Engineer: The target is a ThiS family protein from Thalassoglobus.

Target sequence: MPQIKVEFFGVPRLKAKVPFTHVEAGNVTEMLNALVREVPEFTQACVDEGQLSSECLLSINGVQFTRDVSTPLREGDEVLILSADVGG

Starting antibody Fv, numbered sequentially along each chain: VH: DVQLVESGGGLVQPGGSLRLSCTVSGISISDYSMTWVRQAPGKGLEYIGYISSIDRTNYADSVKGRFTISKDTSKNTVYLQMNSLRAEDTAVYYCARKDYDSLGLDLWGQGTLVTVSS VL: DIQMTQSPSTLSASVGDRVTITCQSSQNIYSGSLLSWYQQKPGKAPKLLIYWASRLQSGVPSRFSGSGSGTEFTLTISSLQPDDFATYYCAGLDAGMRTTFGQGTKLEIK

Co-folded model of the target and the binder:
Amino acid sequence: MPQIKVEFFGVPRLKAKVPFTHVEAGNVTEMLNALVREVPEFTQACVDEGQLSSECLLSINGVQFTRDVSTPLREGDEVLILSADVGG
Amino acid sequence: DVQLVESGGGLVQPGGSLRLSCTVSGISISDYSMTWVRQAPGKGLEYIGYISSIDRTNYADSVKGRFTISKDTSKNTVYLQMNSLRAEDTAVYYCARKDYDSLGLDLWGQGTLVTVSS
Amino acid sequence: DIQMTQSPSTLSASVGDRVTITCQSSQNIYSGSLLSWYQQKPGKAPKLLIYWASRLQSGVPSRFSGSGSGTEFTLTISSLQPDDFATYYCAGLDAGMRTTFGQGTKLEIK
Repeated sequence: MPQIKVEFFGVPRLKAKVPFTHVEAGNVTEMLNALVREVPEFTQACVDEGQLSSECLLSINGVQFTRDVSTPLREGDEVLILSADVGG
Repeated sequence: DVQLVESGGGLVQPGGSLRLSCTVSGISISDYSMTWVRQAPGKGLEYIGYISSIDRTNYADSVKGRFTISKDTSKNTVYLQMNSLRAEDTAVYYCARKDYDSLGLDLWGQGTLVTVSS
Repeated sequence: DIQMTQSPSTLSASVGDRVTITCQSSQNIYSGSLLSWYQQKPGKAPKLLIYWASRLQSGVPSRFSGSGSGTEFTLTISSLQPDDFATYYCAGLDAGMRTTFGQGTKLEIK
């Protein structure tokens, strides 16, 4: 079961109330489900039925921005979750 | 108040090494991405690298393999280890905080001068 | 890697003028918002002015504004003041959170 590092910015960071967390997940869908237990206020704000809100983005290992929840994850992958609008 | 203070700059010969420090007060460096930026005399700003809250590091191609960023959270200090220095590394070196809301470099130190010369 | 190109390299203007500085990226800045503007005066560290292309940093005068998306961005000073003499940099942020600066625009007050 891959262990994933998750770092939060913008609204995700405000809701998560921590700079980062760790979860075990083999893909982004599993990661978002695991985050329900670790950072429930983030998932309430940014995740609906296993889908990432259109106002949030992912970056996996710094390669590209994506919102594709089917993306596979590997041991030690680093996922950044950020918003396009951080609001005041 | 938040302060970032760089130190460790000076004159060094080509091929030499220096370690710069960025001592931070008023915030915890473990909460933010900390960035090094340099500026050669009369030139523009050049990104050097960062260390993130999850200890991810990233380096500009011009310094990759020669420079290493690290931190000591107990001293609230970020380091830039510079090896195999060249004349083109002569610059003022700044540390800066990347704000997690704006994603901009919203806090900067005053800079420390590194001169690489025979 | 993203490359950021500013124009003009040098701009001369009078107090009270409206000035515009342009920044172009070699790649689409995702969401159009991951662009910042910095002001730097001689001998001083840079200062963040604008983030997310158009958001004004706290404490920055409202005569500064930013706009643009995709590959083309502008910084505008609506009524130039003597304090605005400086060099201005745009900076883009990529998916790896790497910052890339433009080459700078020196604003000289006539």

Analyst: Every structure and outcome here is a computer prediction, with no laboratory measurement behind it.

Engineer: Do heavy-chain I54Y and light-chain Y30Q make a stronger or weaker predicted binder?

Analyst: Much weaker. In the starting design, heavy-chain Ile54 in CDR-H2 rests against target Lys5, Glu7, Phe20 and Glu78, while light-chain Tyr30 in CDR-L1 covers target Leu57 and Phe65. The variant cannot be placed reliably. Tyrosine may crowd the first site, or glutamine may cover the greasy second one poorly.

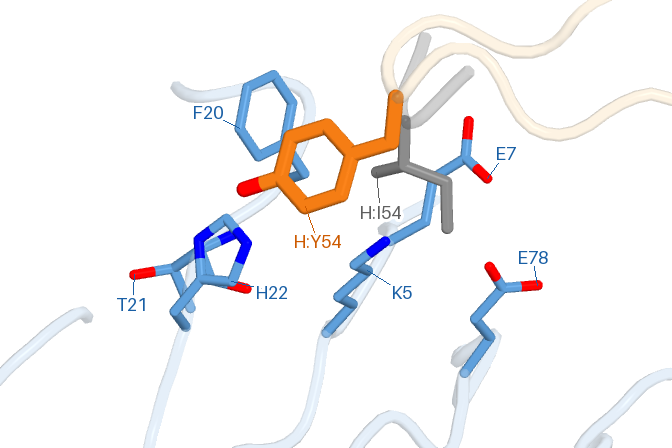
Heavy-chain I54Y overlaid on the earlier pose near target Lys5, Glu7, Phe20 and Glu78, with the old side chain gray, the new orange and the target blue. Only one of the repeated predictions is pictured each time, with dashes for its possible hydrogen bonds; the text follows the consensus of the predictions, so the two can differ.

Engineer: Tighter or looser predicted binding after heavy-chain D101N and light-chain A95L?

Analyst: Far looser, with no dependable pose. Heavy-chain Asp101 only grazes target Gly10. Light-chain Ala95 in CDR-L3 nestles against target Gln64 and Phe65, its backbone hydrogen-bonding to target Ser59, so leucine may not fit.

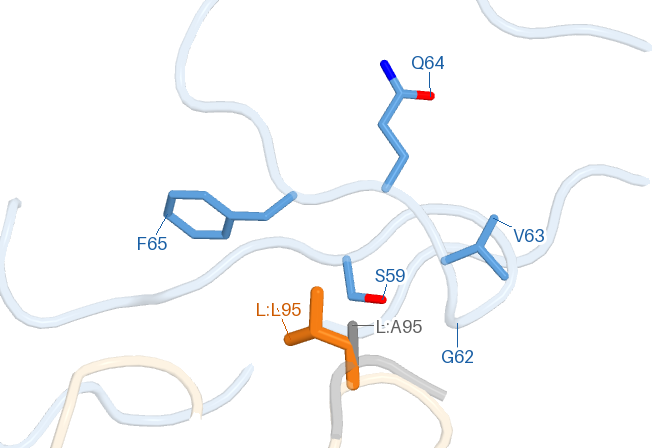
Light-chain A95L beside target Ser59, Gln64 and Phe65.

Engineer: Should I expect light-chain R55V and A95L to leave binding intact, or change it?

Analyst: Change it, much for the worse, in a prediction with no settled pose. Valine cannot replace light-chain Arg55's salt bridge to target Asp85. Still, both variants with light-chain Leu95 fail, which suggests limited room there without proving it.

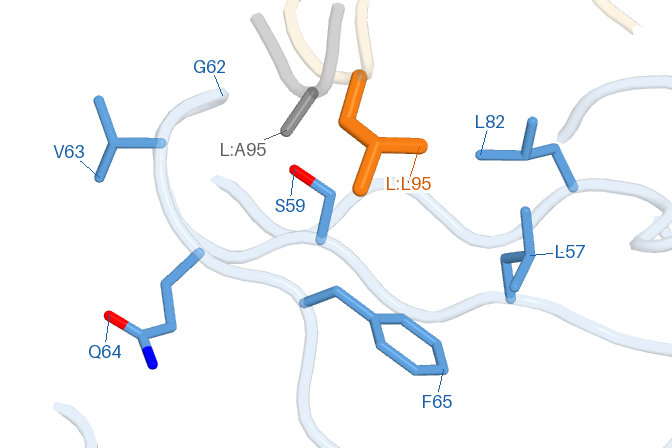
Light-chain A95L among target Leu57, Ser59, Gln64 and Phe65.

Engineer: Heavy-chain S52G and light-chain G96I: keep or toss?

Analyst: Toss; predicted binding falls sharply and placement becomes uncertain. Heavy-chain Ser52 just brushes target Glu7, as light-chain Gly96 does target Ser59 and Gly62. Such light contacts explain little, though adding or removing glycine can reshape a loop.

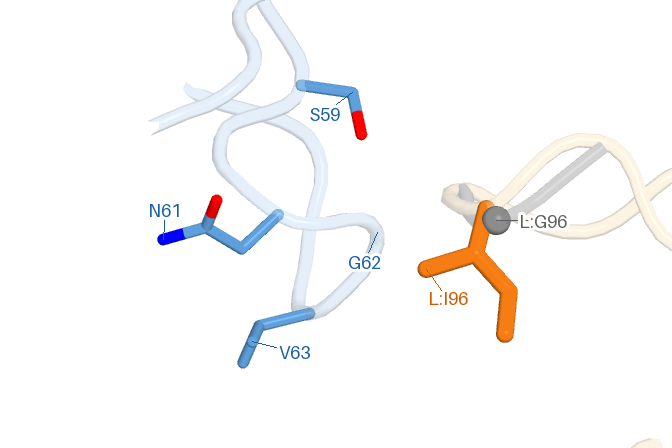
Light-chain G96I overlaid on the earlier pose near target Ser59 and Gly62.

Engineer: With heavy-chain L103Y and light-chain Y30G, is the predicted binder stronger or weaker?

Analyst: Stronger, so this becomes the working design. Heavy-chain Leu103 in CDR-H3 meets only target Phe9. Tyrosine also reaches target Gly10 and Leu82 and hydrogen-bonds to the backbone of target Ser83. A ring with a polar tip plausibly suits that greasy patch edged by backbone. Light-chain Gly30 gives up most of its predecessor's contact, while light-chain Ser33 gains a hydrogen bond to target Asp85. Neither swap is tested alone.

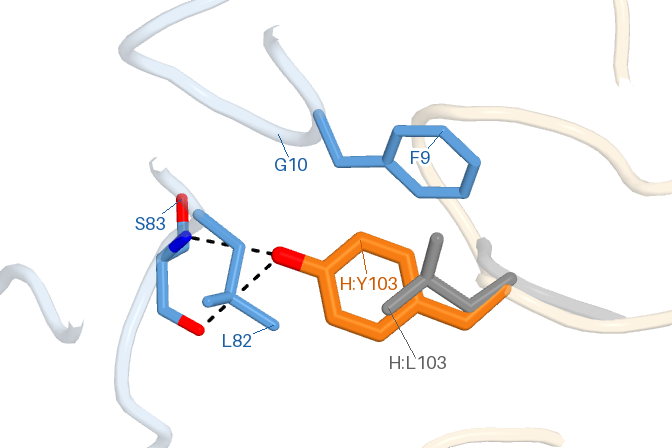
Heavy-chain L103Y with target Phe9, Gly10, Leu82 and Ser83.

Engineer: Is modelled binding tighter or looser after heavy-chain S30H and Y100D?

Analyst: Looser. Heavy-chain position 30 stays marginal. Heavy-chain Tyr100 lies against target Phe9 and Arg13 and pairs its backbone with target Gly10. Aspartate keeps that pairing and the Phe9 contact but loses Arg13, so a ring may serve that arginine better than an opposite charge. Heavy-chain Ile54 also slips off target Lys5 and Glu78.

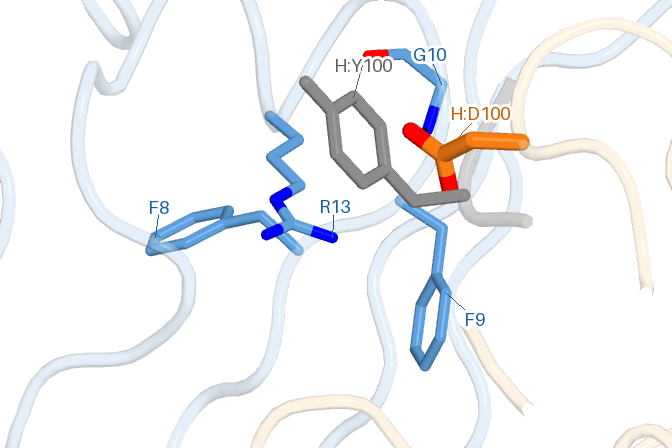
Heavy-chain Y100D near target Phe9, Gly10 and Arg13.

Engineer: Would heavy-chain Y32S and S52I be expected to preserve binding or change it?

Analyst: Change it; the prediction is far worse. The old residues only skim target Arg13 and Glu7, respectively, and the new ones make no consistent contact. Despite new salt bridges elsewhere, heavy-chain Asp31 and Ser53 lose their hydrogen bonds to Arg13 and Glu7. The replaced residues may help position those neighbours.

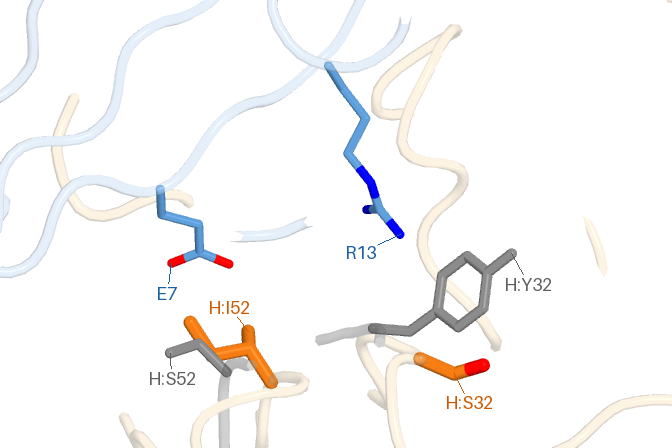
Heavy-chain S52I and Y32S with target Glu7 and Arg13.

Engineer: Keep or toss heavy-chain S52H and Y103A?

Analyst: Toss; modelled binding is far worse, without a trustworthy pose. Alanine lacks heavy-chain Tyr103's reach across target Phe9 and Leu82 to Ser83. Histidine also adds bulk near target Glu7, so either could be responsible.

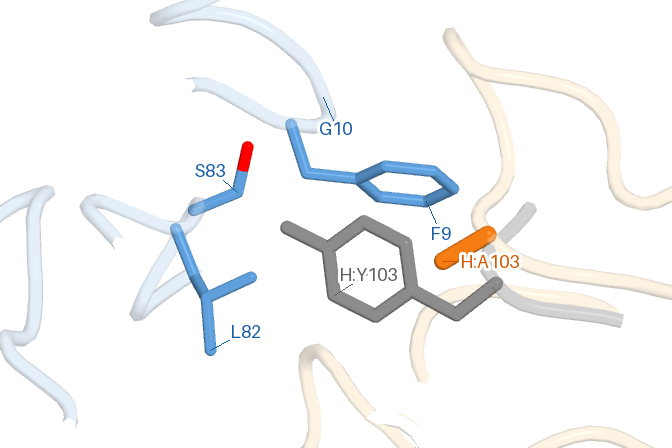
Heavy-chain Y103A beside target Phe9, Gly10, Leu82 and Ser83.

Engineer: Would you predict a stronger or weaker binder with heavy-chain D31H and light-chain G32N?

Analyst: Stronger, and both join the working design. Heavy-chain His31 in CDR-H1 keeps aspartate's contact with target Pro19 and its backbone hydrogen bond to target Arg13. Light-chain Asn32 leans on target Asp85, where glycine had no stable contact. Light-chain Ser31 now meets target Ala84, and light-chain Ser33 trades its Asp85 hydrogen bond for one to target Ser83's backbone. A better-seated CDR-L1 may explain the gain, though the swaps aren't separated.

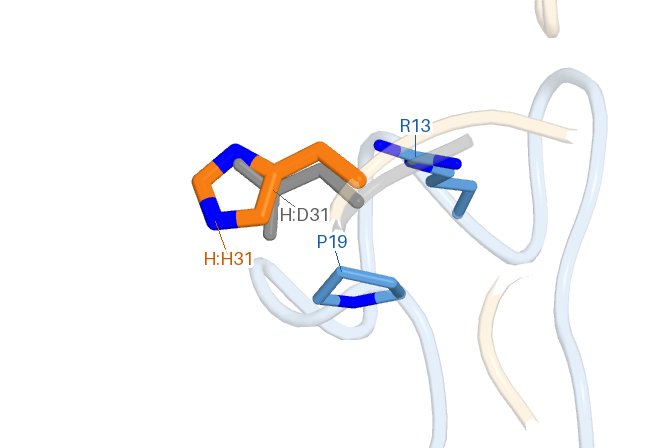
Heavy-chain D31H with target Arg13 and Pro19.

Engineer: Tighter or looser in the prediction after light-chain W52Y and M97Q?

Analyst: Much looser, and the pose changes. Light-chain Trp52 in CDR-L2 spans target Ser83, Ala84 and Asp85, whereas tyrosine merely grazes target Gly10. Light-chain Met97 contacts target Phe9 and Leu80, but glutamine ends up at the target's tail, by Asp85, Gly87 and Gly88. Its new hydrogen bonds apparently cannot make up for the lost nonpolar contacts.

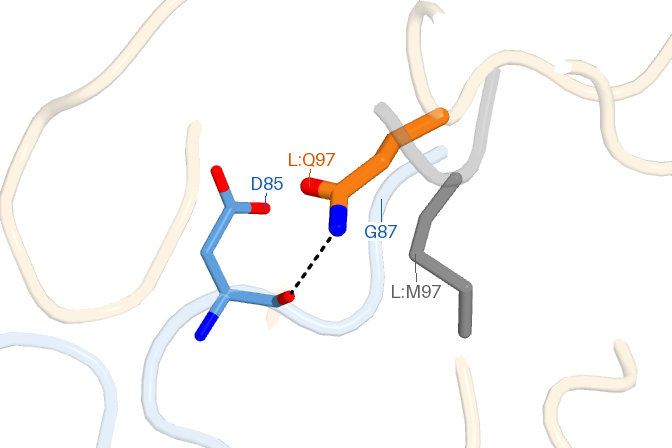
Light-chain M97Q near target Asp85 and Gly87, with the old binder overlaid on the new pose.

Engineer: Should I expect binding to hold or change with heavy-chain Y100L and Y103I?

Analyst: Change, with a steep predicted drop and no reliable placement. Both CDR-H3 tyrosines lie against target Phe9, with heavy-chain Tyr100 extending to target Arg13 and heavy-chain Tyr103 to target Ser83. Branched aliphatic side chains offer neither flat faces nor hydroxyls, which probably matters here.

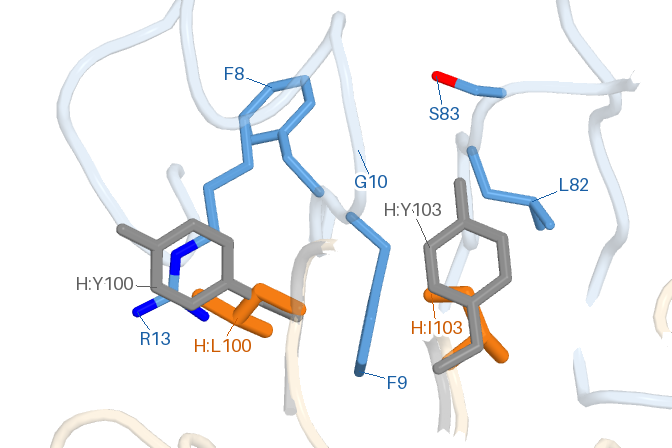
Heavy-chain Y103I and Y100L overlaid on the earlier pose around target Phe9, Arg13, Leu82 and Ser83.

Engineer: Heavy-chain S52I and D99F: worth keeping, binding-wise?

Analyst: Toss them; predicted binding is far poorer and the pose unresolved. Heavy-chain Ser52 and Asp99 hardly reach target Glu7 and Phe9, so contacts offer little explanation. Every variant replacing Ser52 has fared badly, though always with a second swap.

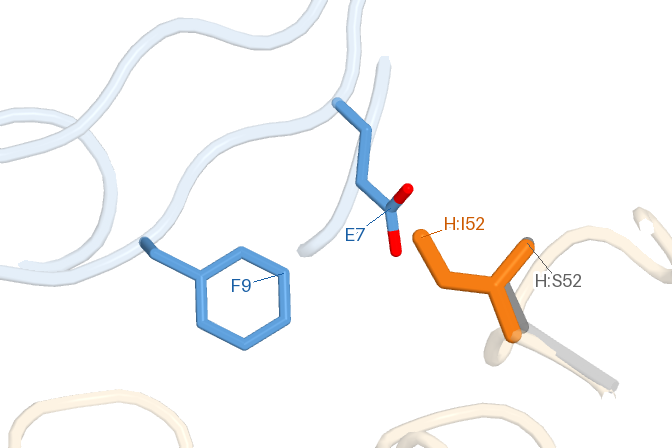
Heavy-chain S52I overlaid on the earlier pose near target Glu7 and Phe9.

Engineer: Do light-chain N32F and G96D give a stronger or weaker modelled binder?

Analyst: Far weaker, with no credible pose. Phenylalanine replaces light-chain Asn32's polar amide beside target Asp85. Aspartate puts a charge where light-chain Gly96 skirts target Gly62 and Leu80. As with the earlier isoleucine, position 96 may have no room for a side chain.

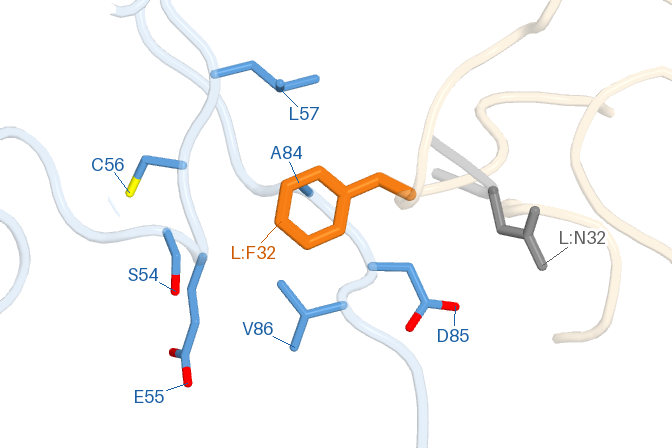
Light-chain N32F overlaid on the earlier pose near target Leu57, Ala84, Asp85 and Val86.

Engineer: Do you predict tighter or looser binding after heavy-chain Y100F and Y103I?

Analyst: Far looser. Heavy-chain Phe100 keeps the contacts with target Gly10 and Arg13 but trades target Phe9 for Leu14. Heavy-chain Ile103 retains only Phe9, losing target Gly10, Leu82 and the Ser83 hydrogen bond. Light-chain Ser31 and Asn32 also release target Asp85. Losing heavy-chain Tyr103 looks costly, though the phenylalanine may contribute.

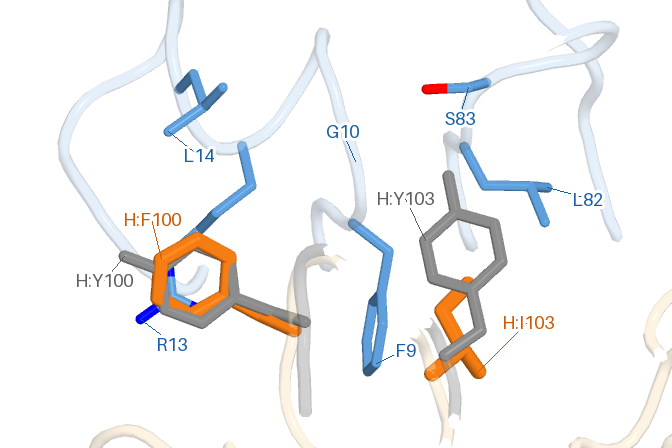
Heavy-chain Y100F and Y103I among target Phe9, Gly10, Arg13, Leu14, Leu82 and Ser83.

Engineer: Are heavy-chain H31D and S53Y expected to leave binding intact?

Analyst: No, the prediction is much worse and the placement doubtful. Aspartate at heavy-chain 31 made the same contacts as histidine in an earlier working design. That points toward heavy-chain Ser53, whose hydrogen bond to target Glu7 a bulky tyrosine probably cannot reproduce.

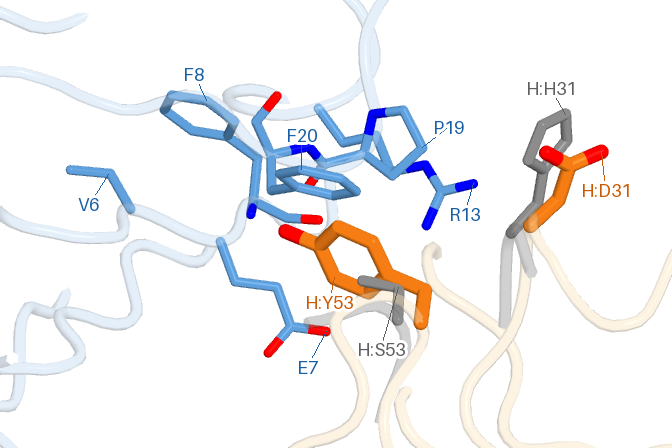
Heavy-chain S53Y and H31D overlaid on the earlier pose near target Glu7, Arg13, Pro19 and Phe20.

Engineer: Heavy-chain S33W and light-chain G30Y: keep or toss?

Analyst: Keep; predicted binding improves, and the working design takes both. Neither old residue has a lasting contact. Heavy-chain Trp33 lies across target Glu7, Phe9 and Leu80 and hydrogen-bonds to Glu7; an indole offers both a broad nonpolar face and an NH donor. The restored light-chain Tyr30 again covers target Leu57 and Phe65, and light-chain Gly96 pairs its backbone with target Gly62. Both swaps may help.

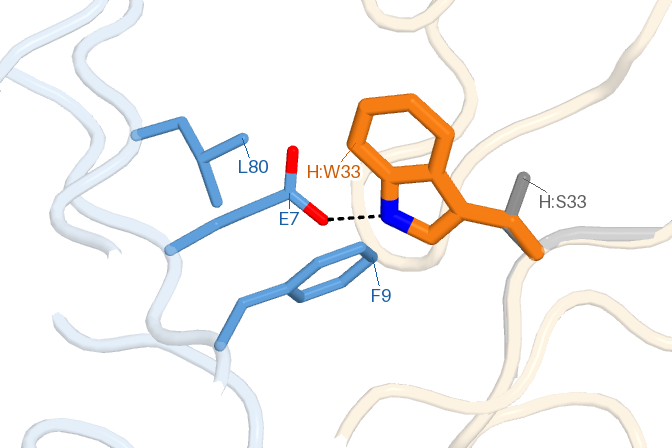
Heavy-chain S33W with target Glu7, Phe9 and Leu80.

Engineer: Stronger or weaker, as predicted, with heavy-chain R56Y and light-chain R55H?

Analyst: Weaker. Heavy-chain Tyr56 still touches target Glu78 but cannot form arginine's salt bridge, the likeliest cost. Light-chain Arg55 only brushes target Val86 in the working design, and histidine makes no regular contact.

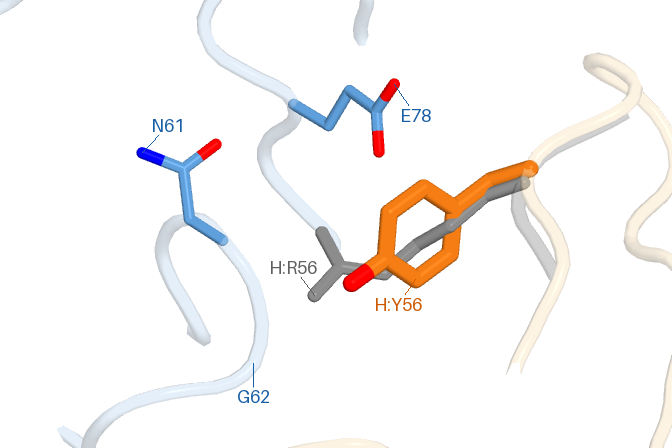
Heavy-chain R56Y near target Asn61, Gly62 and Glu78.

Engineer: Is binding expected to tighten or loosen after heavy-chain D101R and light-chain L34V?

Analyst: Loosen greatly. Heavy-chain Arg101 reaches target Leu14, where aspartate only skimmed target Gly10, but it reverses the charge. Light-chain Leu34 presses against target Phe65, and the shorter valine loses that contact. Either change could drive the drop.

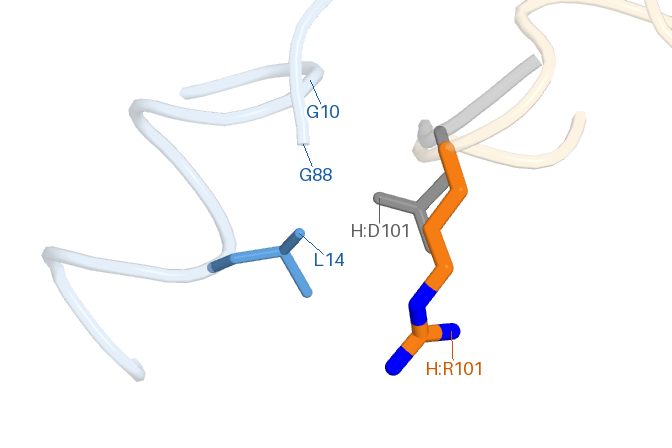
Heavy-chain D101R with target Gly10, Leu14 and Gly88.

Engineer: Which design is best overall?

Analyst: The one carrying heavy-chain D31H, S33W and L103Y with light-chain G32N. It is predicted to bind far better than the start, with a confidently modelled interface.

Final sequence: VH: DVQLVESGGGLVQPGGSLRLSCTVSGISISHYWMTWVRQAPGKGLEYIGYISSIDRTNYADSVKGRFTISKDTSKNTVYLQMNSLRAEDTAVYYCARKDYDSYGLDLWGQGTLVTVSS VL: DIQMTQSPSTLSASVGDRVTITCQSSQNIYSNSLLSWYQQKPGKAPKLLIYWASRLQSGVPSRFSGSGSGTEFTLTISSLQPDDFATYYCAGLDAGMRTTFGQGTKLEIK

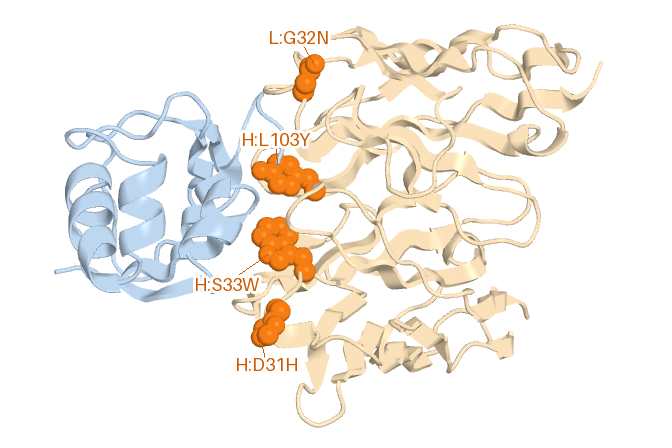
The whole final complex, with the target pale blue, the binder pale orange and side chains that differ from the start as orange spheres.

Engineer: What does this target want from a binder?

Analyst: The predictions favor broad aromatic and nonpolar cover around target Phe9, Leu80 and Leu82, supplied by heavy-chain Trp33, Tyr100 and Tyr103 and light-chain Met97. Trp33 and Tyr103 also hydrogen-bond at that patch's edges. Light-chain Tyr30 and Leu34 cover target Phe65, while light-chain Trp52 and the small polar residues of CDR-L1 line the target's stretch from Ser83 to Val86. The target's acidic Glu7 and Glu78 suit a small donor at heavy-chain 53 and a positive charge at heavy-chain 56, with heavy-chain Ile54 between them.

Because the swaps come in pairs, the cautions are inferences. The predictions favor leaving heavy-chain Ser52 and Ser53 and light-chain Ala95 and Gly96 as they are. They disfavor stripping the CDR-H3 rings, shortening light-chain Leu34, or giving up nonpolar cover for polar contacts.